# Minibinder design against a Fictibacillus DUF1722 protein

The target is a DUF1722 domain-containing protein from Fictibacillus. Its binding site is mostly helical, mixing aromatic and basic side chains beside a short serine-containing loop.

Target sequence: MKKQAQQLWTIQKYNVMAKGYAHYKEVQGLLREASAEEDFAAVIEKIQYFEQLKYEKKAVINTLEHIWGYFKKQAEVEEKEAFFAALEEYRKNGDDFSSKPPAAPVSALHKLLEKYPSSYLEKSAFLKENLADDKLLCQP

Starting binder, 72 residues: QFEKELLEFKAEFEDYEENGGTENTPPSSIGELEGKFDKIIIKYAASGEPVSPEMEQLLEELYVRIFILPFQ

Folding the sequences together gives this model.
């Protein structure tokens, strides 16, 4: 169960964070204290519960800025300007709660990920859910 | 060369943890640290160079501390 819980957390961590920073902290706390198989089963159930929640605008902005950090030193000026223009538009005009993450800033992060690969970010469902499935998941 | 980069990153990460930067640290600064570690992982995987068991254990320890159970 430990490996399964950690794998699910890798996939869903940024989704949970984008739905509420308190939710992210709760799962992190459960993982920190987990030792028995039933502890890791409880972690999986909690992550699956938080997956069903709506995205919260403040939490989404925090998560987008967090992920931007992966690209901060590599990105060209135009790529930075594109990302922050999309982020600012979302900050001003985005819904407080939504069933989907904001397309424009996530699309900007996809373009950065294509140019600057990350083994960790490629596993994240938060980034995958807005891509054409065959582009990121296509096996050679 | 890989072991030097990993030990330098470990020192940077532990300094970050010690200085309590998480309560005042912008989200992008946390992501930057995660991104640095991710690049080290990519270089290790691509290099094919042997690393000591101590460095493999350090990689696994840091992975958990950074991605699974981050300080903040």
């Amino acid at each position: 169960m430990k490996k399964q819980a950690q794998q699910l957390w890798t996939i869903q961590k940024y989704n949970v964070m984008a739905k509420g920073y308190a939710h992210y902290k709760e799962v992190q706390g459960l993982l920190r204290e987990a030792s028995a198989e039933e502890d890791f089963a409880a972690v999986i159930e909690k992550i699956q519960y938080f997956e069903q929640l709506k995205y919260e605008k403040k939490a989404v902005i925090n998560t987008l800025e967090h992920i931007w950090g992966y690209f901060k030193k590599q990105a060209e000026v135009e790529e930075k300007e594109a990302f922050f223009a999309a982020l600012e538009e979302y900050r001003k005009n985005g819904d407080d709660f939504s069933s989907k993450p904001p397309a424009a800033p996530v699309s900007a992060l996809h373009k950065l990920l294509e140019k600057y690969p990350s083994s960790y970010l490629e596993k994240s469902a938060f980034l995958k859910e807005n891509l054409a499935d065959d582009k990121l998941l296509c096996q050679p | 060369q890989f072991e030097k980069e990993l030990l330098e990153f470990k020192a940077e990460f532990e300094d970050y943890e010690e200085n309590g930067g998480t309560e005042n640290t912008p989200p992008s600064s946390i992501g930057e640290l995660e991104g640095k570690f991710d690049k080290i992982i990519i270089k290790y995987a691509a290099s094919g160079e042997p690393v000591s068991p101590e460095m493999e254990q350090l990689l696994e320890e840091l992975y958990v501390r950074i991605f699974i159970l981050p300080f903040q």

All structures here are models of the two proteins together, and all outcomes are computed rather than measured. Each variant carries two binder mutations and is compared with the parent, the best design so far.

## Binder helices 2 and 3

Variant 1 changes G to D at position 31, which grazes target H66, G69 and Y70, and K to L at position 39, which rests against target Q74. It is predicted to bind much more weakly. No reliable pose emerges, possibly because aspartate cannot fit where glycine sits.

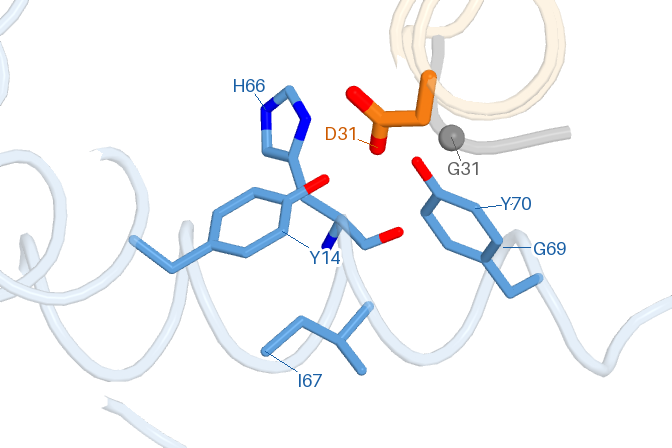
G to D at position 31 (old side chain gray, new orange), with target H66, G69 and Y70 in blue. These views use one predicted model apiece and draw its polar contacts as dashes; the discussion ignores those that don't recur across predictions.

Variant 2 changes F to V at position 67, which contacts target K13 and Y120, and I to R at position 68, which contacts target Q6 and W9. The pair is computed to be very unfavorable. Its placement is uncertain; shrinking one hydrophobic side chain and charging the next may spoil their packing.

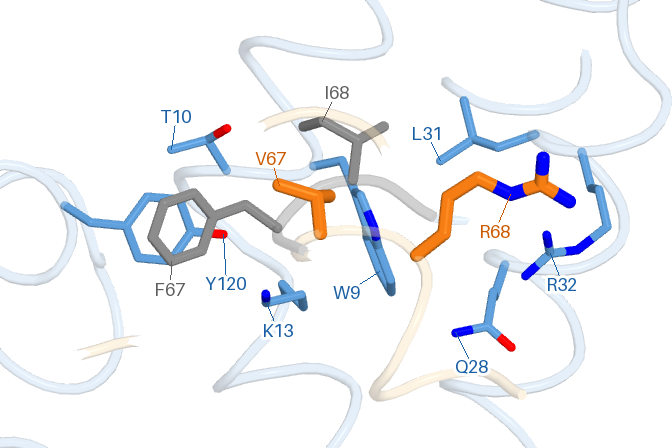
F to V at position 67 and I to R at position 68, overlaid on the parent's pose near target W9, K13 and Y120.

Variant 3 changes S to N at position 28, which skims the target helix around G69, and D to L at position 38, which hydrogen-bonds to target S118, S119 and Y120. Predicted binding is far weaker. No convincing complex forms, plausibly because leucine cannot accept hydrogen bonds from serine hydroxyls or backbone amides.

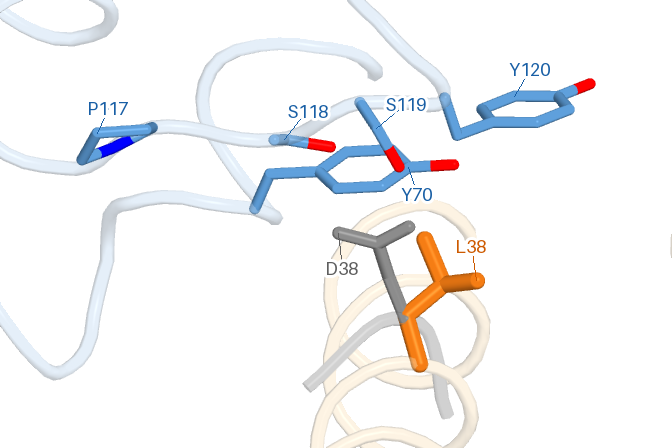
D to L at position 38, with target S118, S119 and Y120.

Variant 4 changes G to P at position 35, which brushes target Y70, and F to Y at position 67, beside target K13 and Y120. It is predicted to bind much more weakly. The pose is unresolved; proline may distort helix 2, though the tyrosine could also contribute.

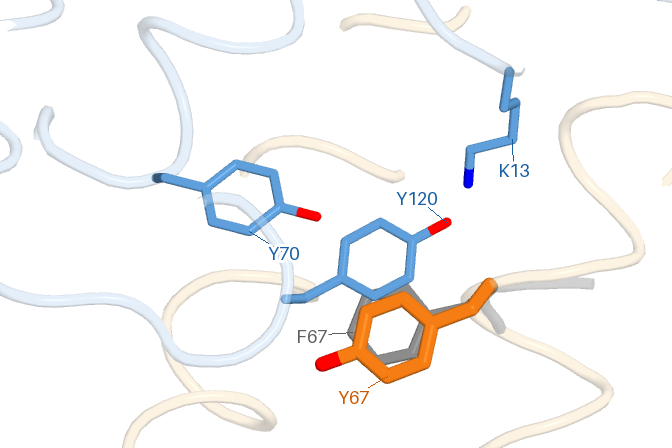
F to Y at position 67, overlaid on the parent's pose near target K13, Y70 and Y120.

Variant 5 changes P to H at position 27, which lies against target N62, E65 and H66, and E to R at position 34, which hydrogen-bonds to target Y14, H66 and Y70. This is computed to be strongly unfavorable. The binder finds no dependable position, perhaps because arginine cannot replace glutamate as a hydrogen-bond acceptor.

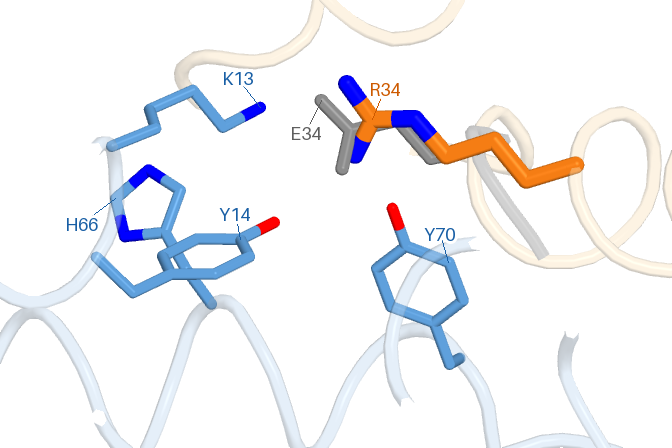
E to R at position 34, with target K13, Y14, H66 and Y70.

## Around target Y70 and the serine loop

Variant 6 changes K to R at position 39, next to target Q74, and I to M at position 42, next to target S118. It is predicted to bind more tightly and becomes the parent. Binder R39 keeps its contact and adds a hydrogen bond to the target Y70 backbone, while binder M42 spreads across target P117, S118 and S119. Greater reach may help at either position.

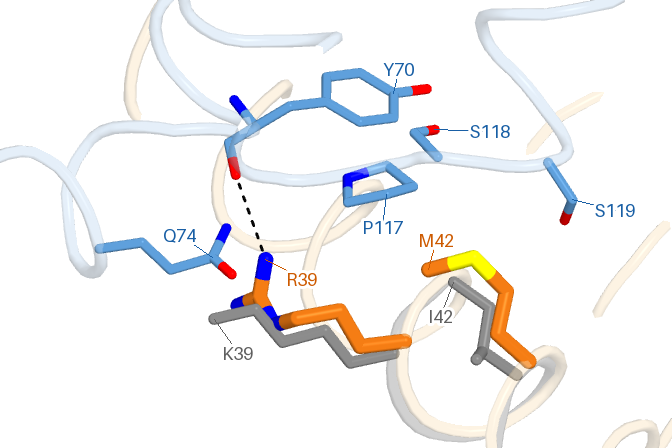
K to R at position 39 and I to M at position 42, with target Y70, Q74 and P117 through S119.

Variant 7 changes G to A at position 35, close to target Y70, and F to Y at position 67, which contacts target K13 and Y120. Predicted binding is much weaker. The tyrosine keeps those contacts and alanine presses against target Y70, but binder R39 loses both its partners. Even a methyl group may wedge the helices apart, although neither mutation is tested alone.

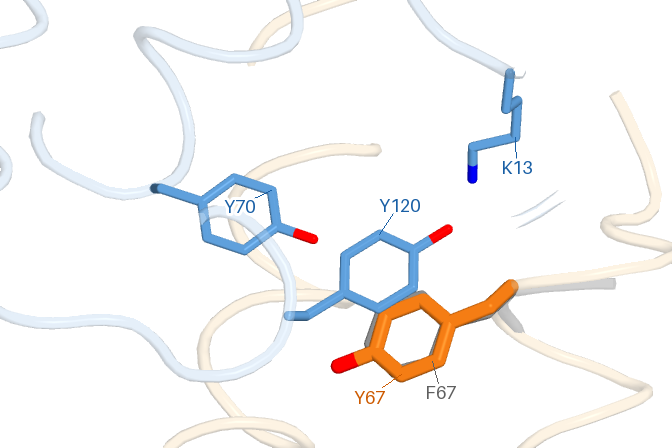
F to Y at position 67, with target K13, Y70 and Y120.

Variant 8 changes G to Q at position 31, near target H66, G69 and Y70, and E to I at position 34, the partner of target Y14, H66 and Y70. It is computed to be very unfavorable. No trustworthy pose results, with crowding and lost hydrogen bonds both plausible causes.

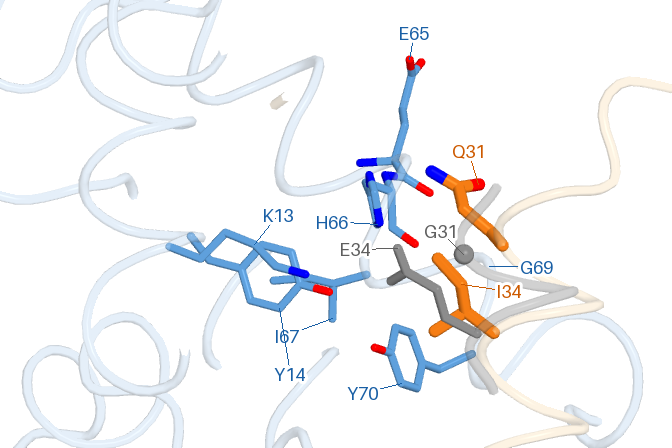
G to Q at position 31 and E to I at position 34, overlaid on the parent's pose near target Y14, H66 and Y70.

Variant 9 changes E to F at position 34, within that same hydrogen-bond network, and M to Q at position 42, which covers target P117 through S119. It is predicted to bind far more weakly. Phenylalanine still meets target H66 and Y70 but makes no hydrogen bonds, suggesting that packing alone is insufficient. Glutamine trades its loop packing for a hydrogen bond to the target P117 backbone, and binder D38 loses part of its network.

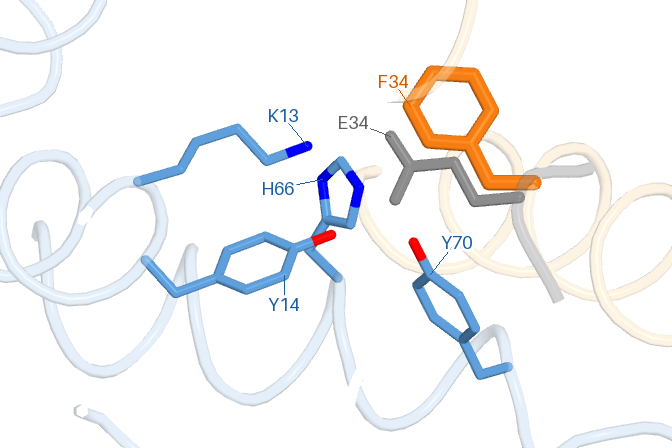
E to F at position 34, with target Y14, H66 and Y70.

Variant 10 changes D to W at position 38, bonded to target S118 through Y120, and R to W at position 39, which contacts target Y70 and Q74. The result is computed to be highly unfavorable. Binder W38 retains only a hydrogen bond to target S119 and packing with target Y120, while binder W39 and M42 disengage. The rings are probably too bulky to settle against the loop.

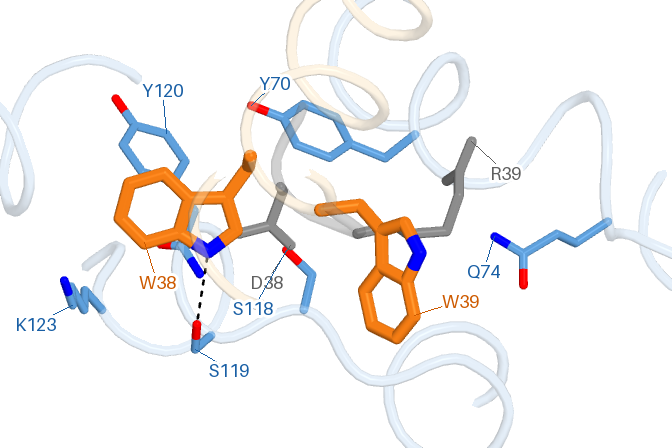
D to W at position 38 and R to W at position 39, with target Y70, Q74, S119 and Y120.

## The start of helix 2 and the C-terminal region

Variant 11 changes S to L at position 28, lightly touching the target helix around G69, and R to Q at position 39, which contacts target Y70 and Q74. It is predicted to bind much more weakly. Leucine finds no stable partner, glutamine switches to the target P117 backbone, and binder P27 loses its packing. The larger residue at 28 may displace the start of helix 2.

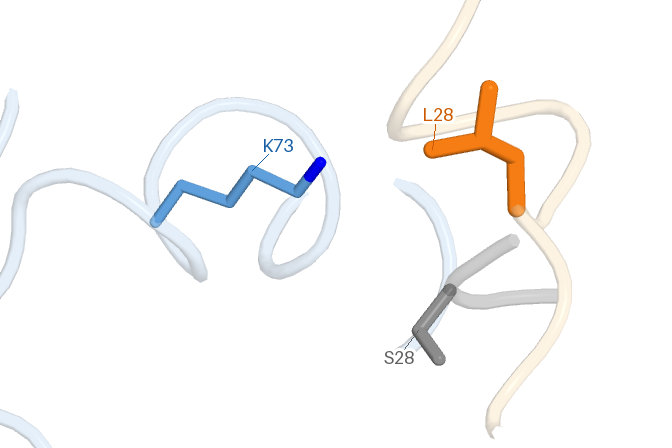
S to L at position 28, with target K73 and the parent overlaid on the new pose.

Variant 12 changes R to Q at position 39, beside target Y70 and Q74, and F to L at position 67, beside target K13 and Y120. Predicted binding again weakens sharply. The pose is uncertain, so losing arginine's hydrogen bond or the aromatic packing are only possible explanations.

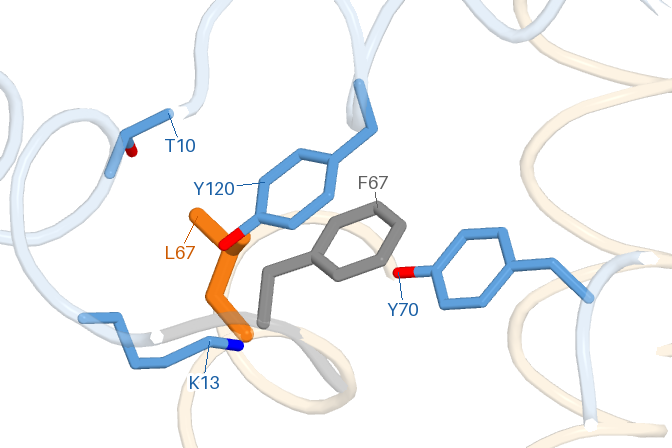
F to L at position 67, overlaid on the parent's pose near target K13 and Y120.

Variant 13 changes I to L at position 30, against target H66, and Y to F at position 63, which grazes target T10, Y120 and K123. Predicted binding is about the same, and the parent stays. Leucine still meets target H66 and phenylalanine rests on target Y120, so these similar side chains seem to do similar jobs.

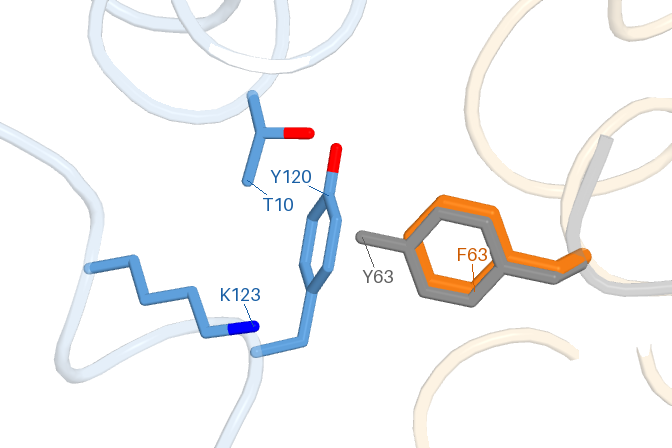
Y to F at position 63, with target T10, Y120 and K123.

Variant 14 changes S to R at position 28, near target G69 and K72, and F to Y at position 71, which brushes target R32. It is computed to be strongly unfavorable. Arginine lands near target K73, binder P27 again loses its packing, and tyrosine only grazes target Q28. Charge repulsion may compound the problem of size at position 28.

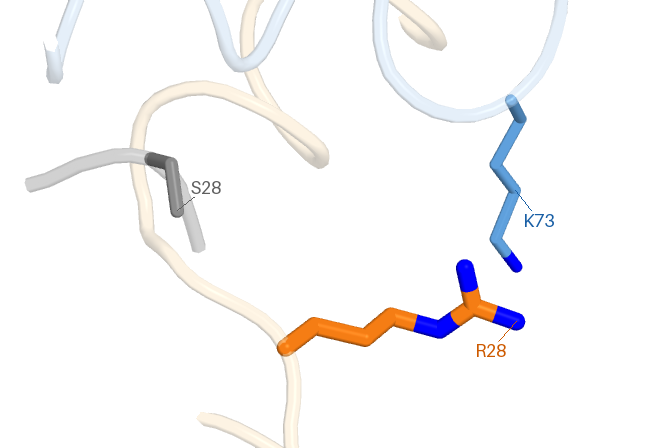
S to R at position 28, with target K73 and the parent overlaid on the new pose.

Variant 15 changes I to L at position 30, against target H66, and F to P at position 71, lightly touching target R32. It is predicted to bind more tightly, and both mutations carry forward. Leucine keeps its contact and proline merely skims target K25, so the contacts do not explain the gain. Proline may stiffen the tail in a useful shape, but its effect is not isolated.

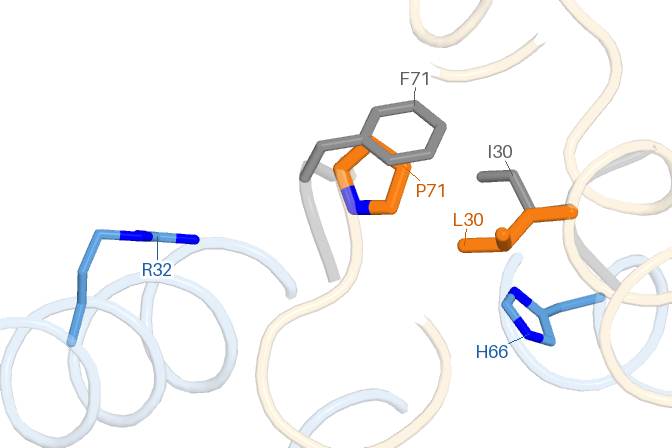
I to L at position 30 and F to P at position 71, with target H66 and R32.

## The tail and the charged residues of helix 2

Variant 16 changes E to K at position 34, bonded to target Y14, H66 and Y70, and Q to N at position 72, whose backbone bonds to target Y24. It is predicted to bind far more weakly. Asparagine preserves the backbone bond, whereas lysine loses the network and approaches the positive target K13, making the charge reversal the likelier cause.

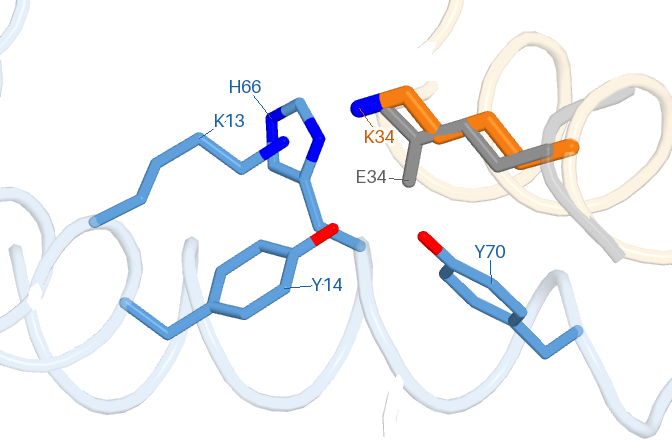
E to K at position 34, with target K13, Y14, H66 and Y70.

Variant 17 changes R to F at position 39, which contacts target Y70 and Q74, and L to M at position 69, against target L31 and R32. The pair is computed to be unfavorable. Methionine keeps that packing and adds a backbone hydrogen bond to target R32, but phenylalanine makes no lasting contact. Losing the arginine probably accounts for the decline.

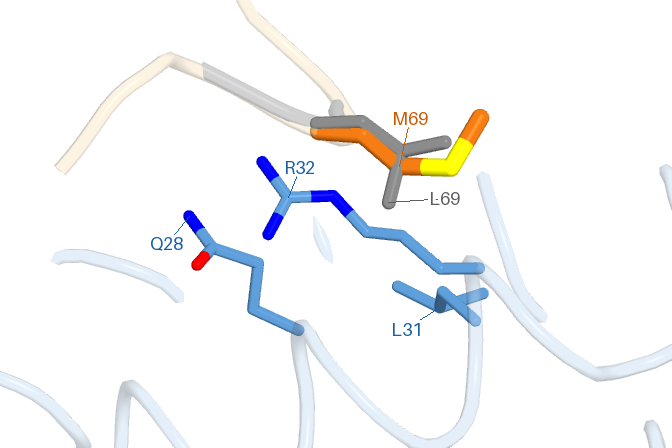
L to M at position 69, with target Q28, L31 and R32.

Variant 18 changes L to Y at position 69, against target L31 and R32, and P to Y at position 70, whose backbone bonds to target Q28. It is predicted to bind more weakly. Those contacts survive and others appear, but binder Q72 loses its bond to target Y24. Two large rings and the loss of proline may reshape the tail.

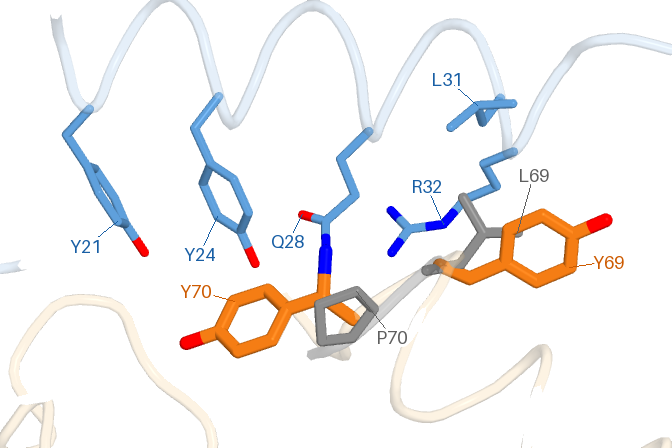
L to Y at position 69 and P to Y at position 70, with target Y24, Q28, L31 and R32.

Variant 19 changes E to I at position 32, which forms salt bridges with target K72 and K73, and G to A at position 35, close to target Y70. It is computed to be unfavorable. Isoleucine lies against target G69 and K73 without pairing charges. Alanine meets target Y70 and binder R39 disengages, as in variant 7, so lost salt bridges and crowding may both matter.

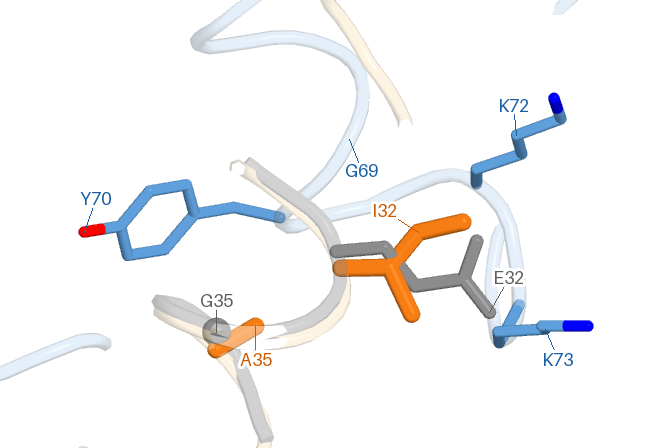
E to I at position 32 and G to A at position 35, with target G69, Y70, K72 and K73.

## The whole interface

The best design is variant 15, carrying I to L at position 30, K to R at position 39, I to M at position 42 and F to P at position 71. It is predicted to bind much more tightly than the starting binder, with a confidently modeled interface.

Final sequence: QFEKELLEFKAEFEDYEENGGTENTPPSSLGELEGKFDRIIMKYAASGEPVSPEMEQLLEELYVRIFILPPQ

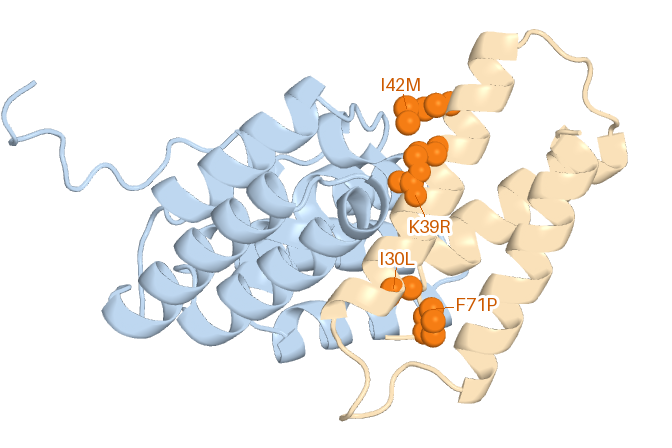
The final complex, with the target pale blue, the binder pale orange and the mutated side chains as orange spheres.

The predictions favor an acidic face on binder helix 2: E34 for target Y14, H66 and Y70, D38 for the serine loop, and E32 for target K72 and K73. Beside them, they favor arginine at binder position 39 to reach the target backbone and flexible methionine at 42 to cover the loop. Hydrophobic packing comes from binder P27, L30, F67, I68 and L69, with an aromatic ring at 63. The proline-containing tail hydrogen-bonds through its backbone to target Y24 and Q28.

Because mutations come in pairs, single-position preferences remain inferences. The models favor keeping binder S28, G31 and G35 small, and they disfavor hydrophobic replacements for the acids, positive charge at 28, 34 or 68, and bulky rings at 39, 69 and 70.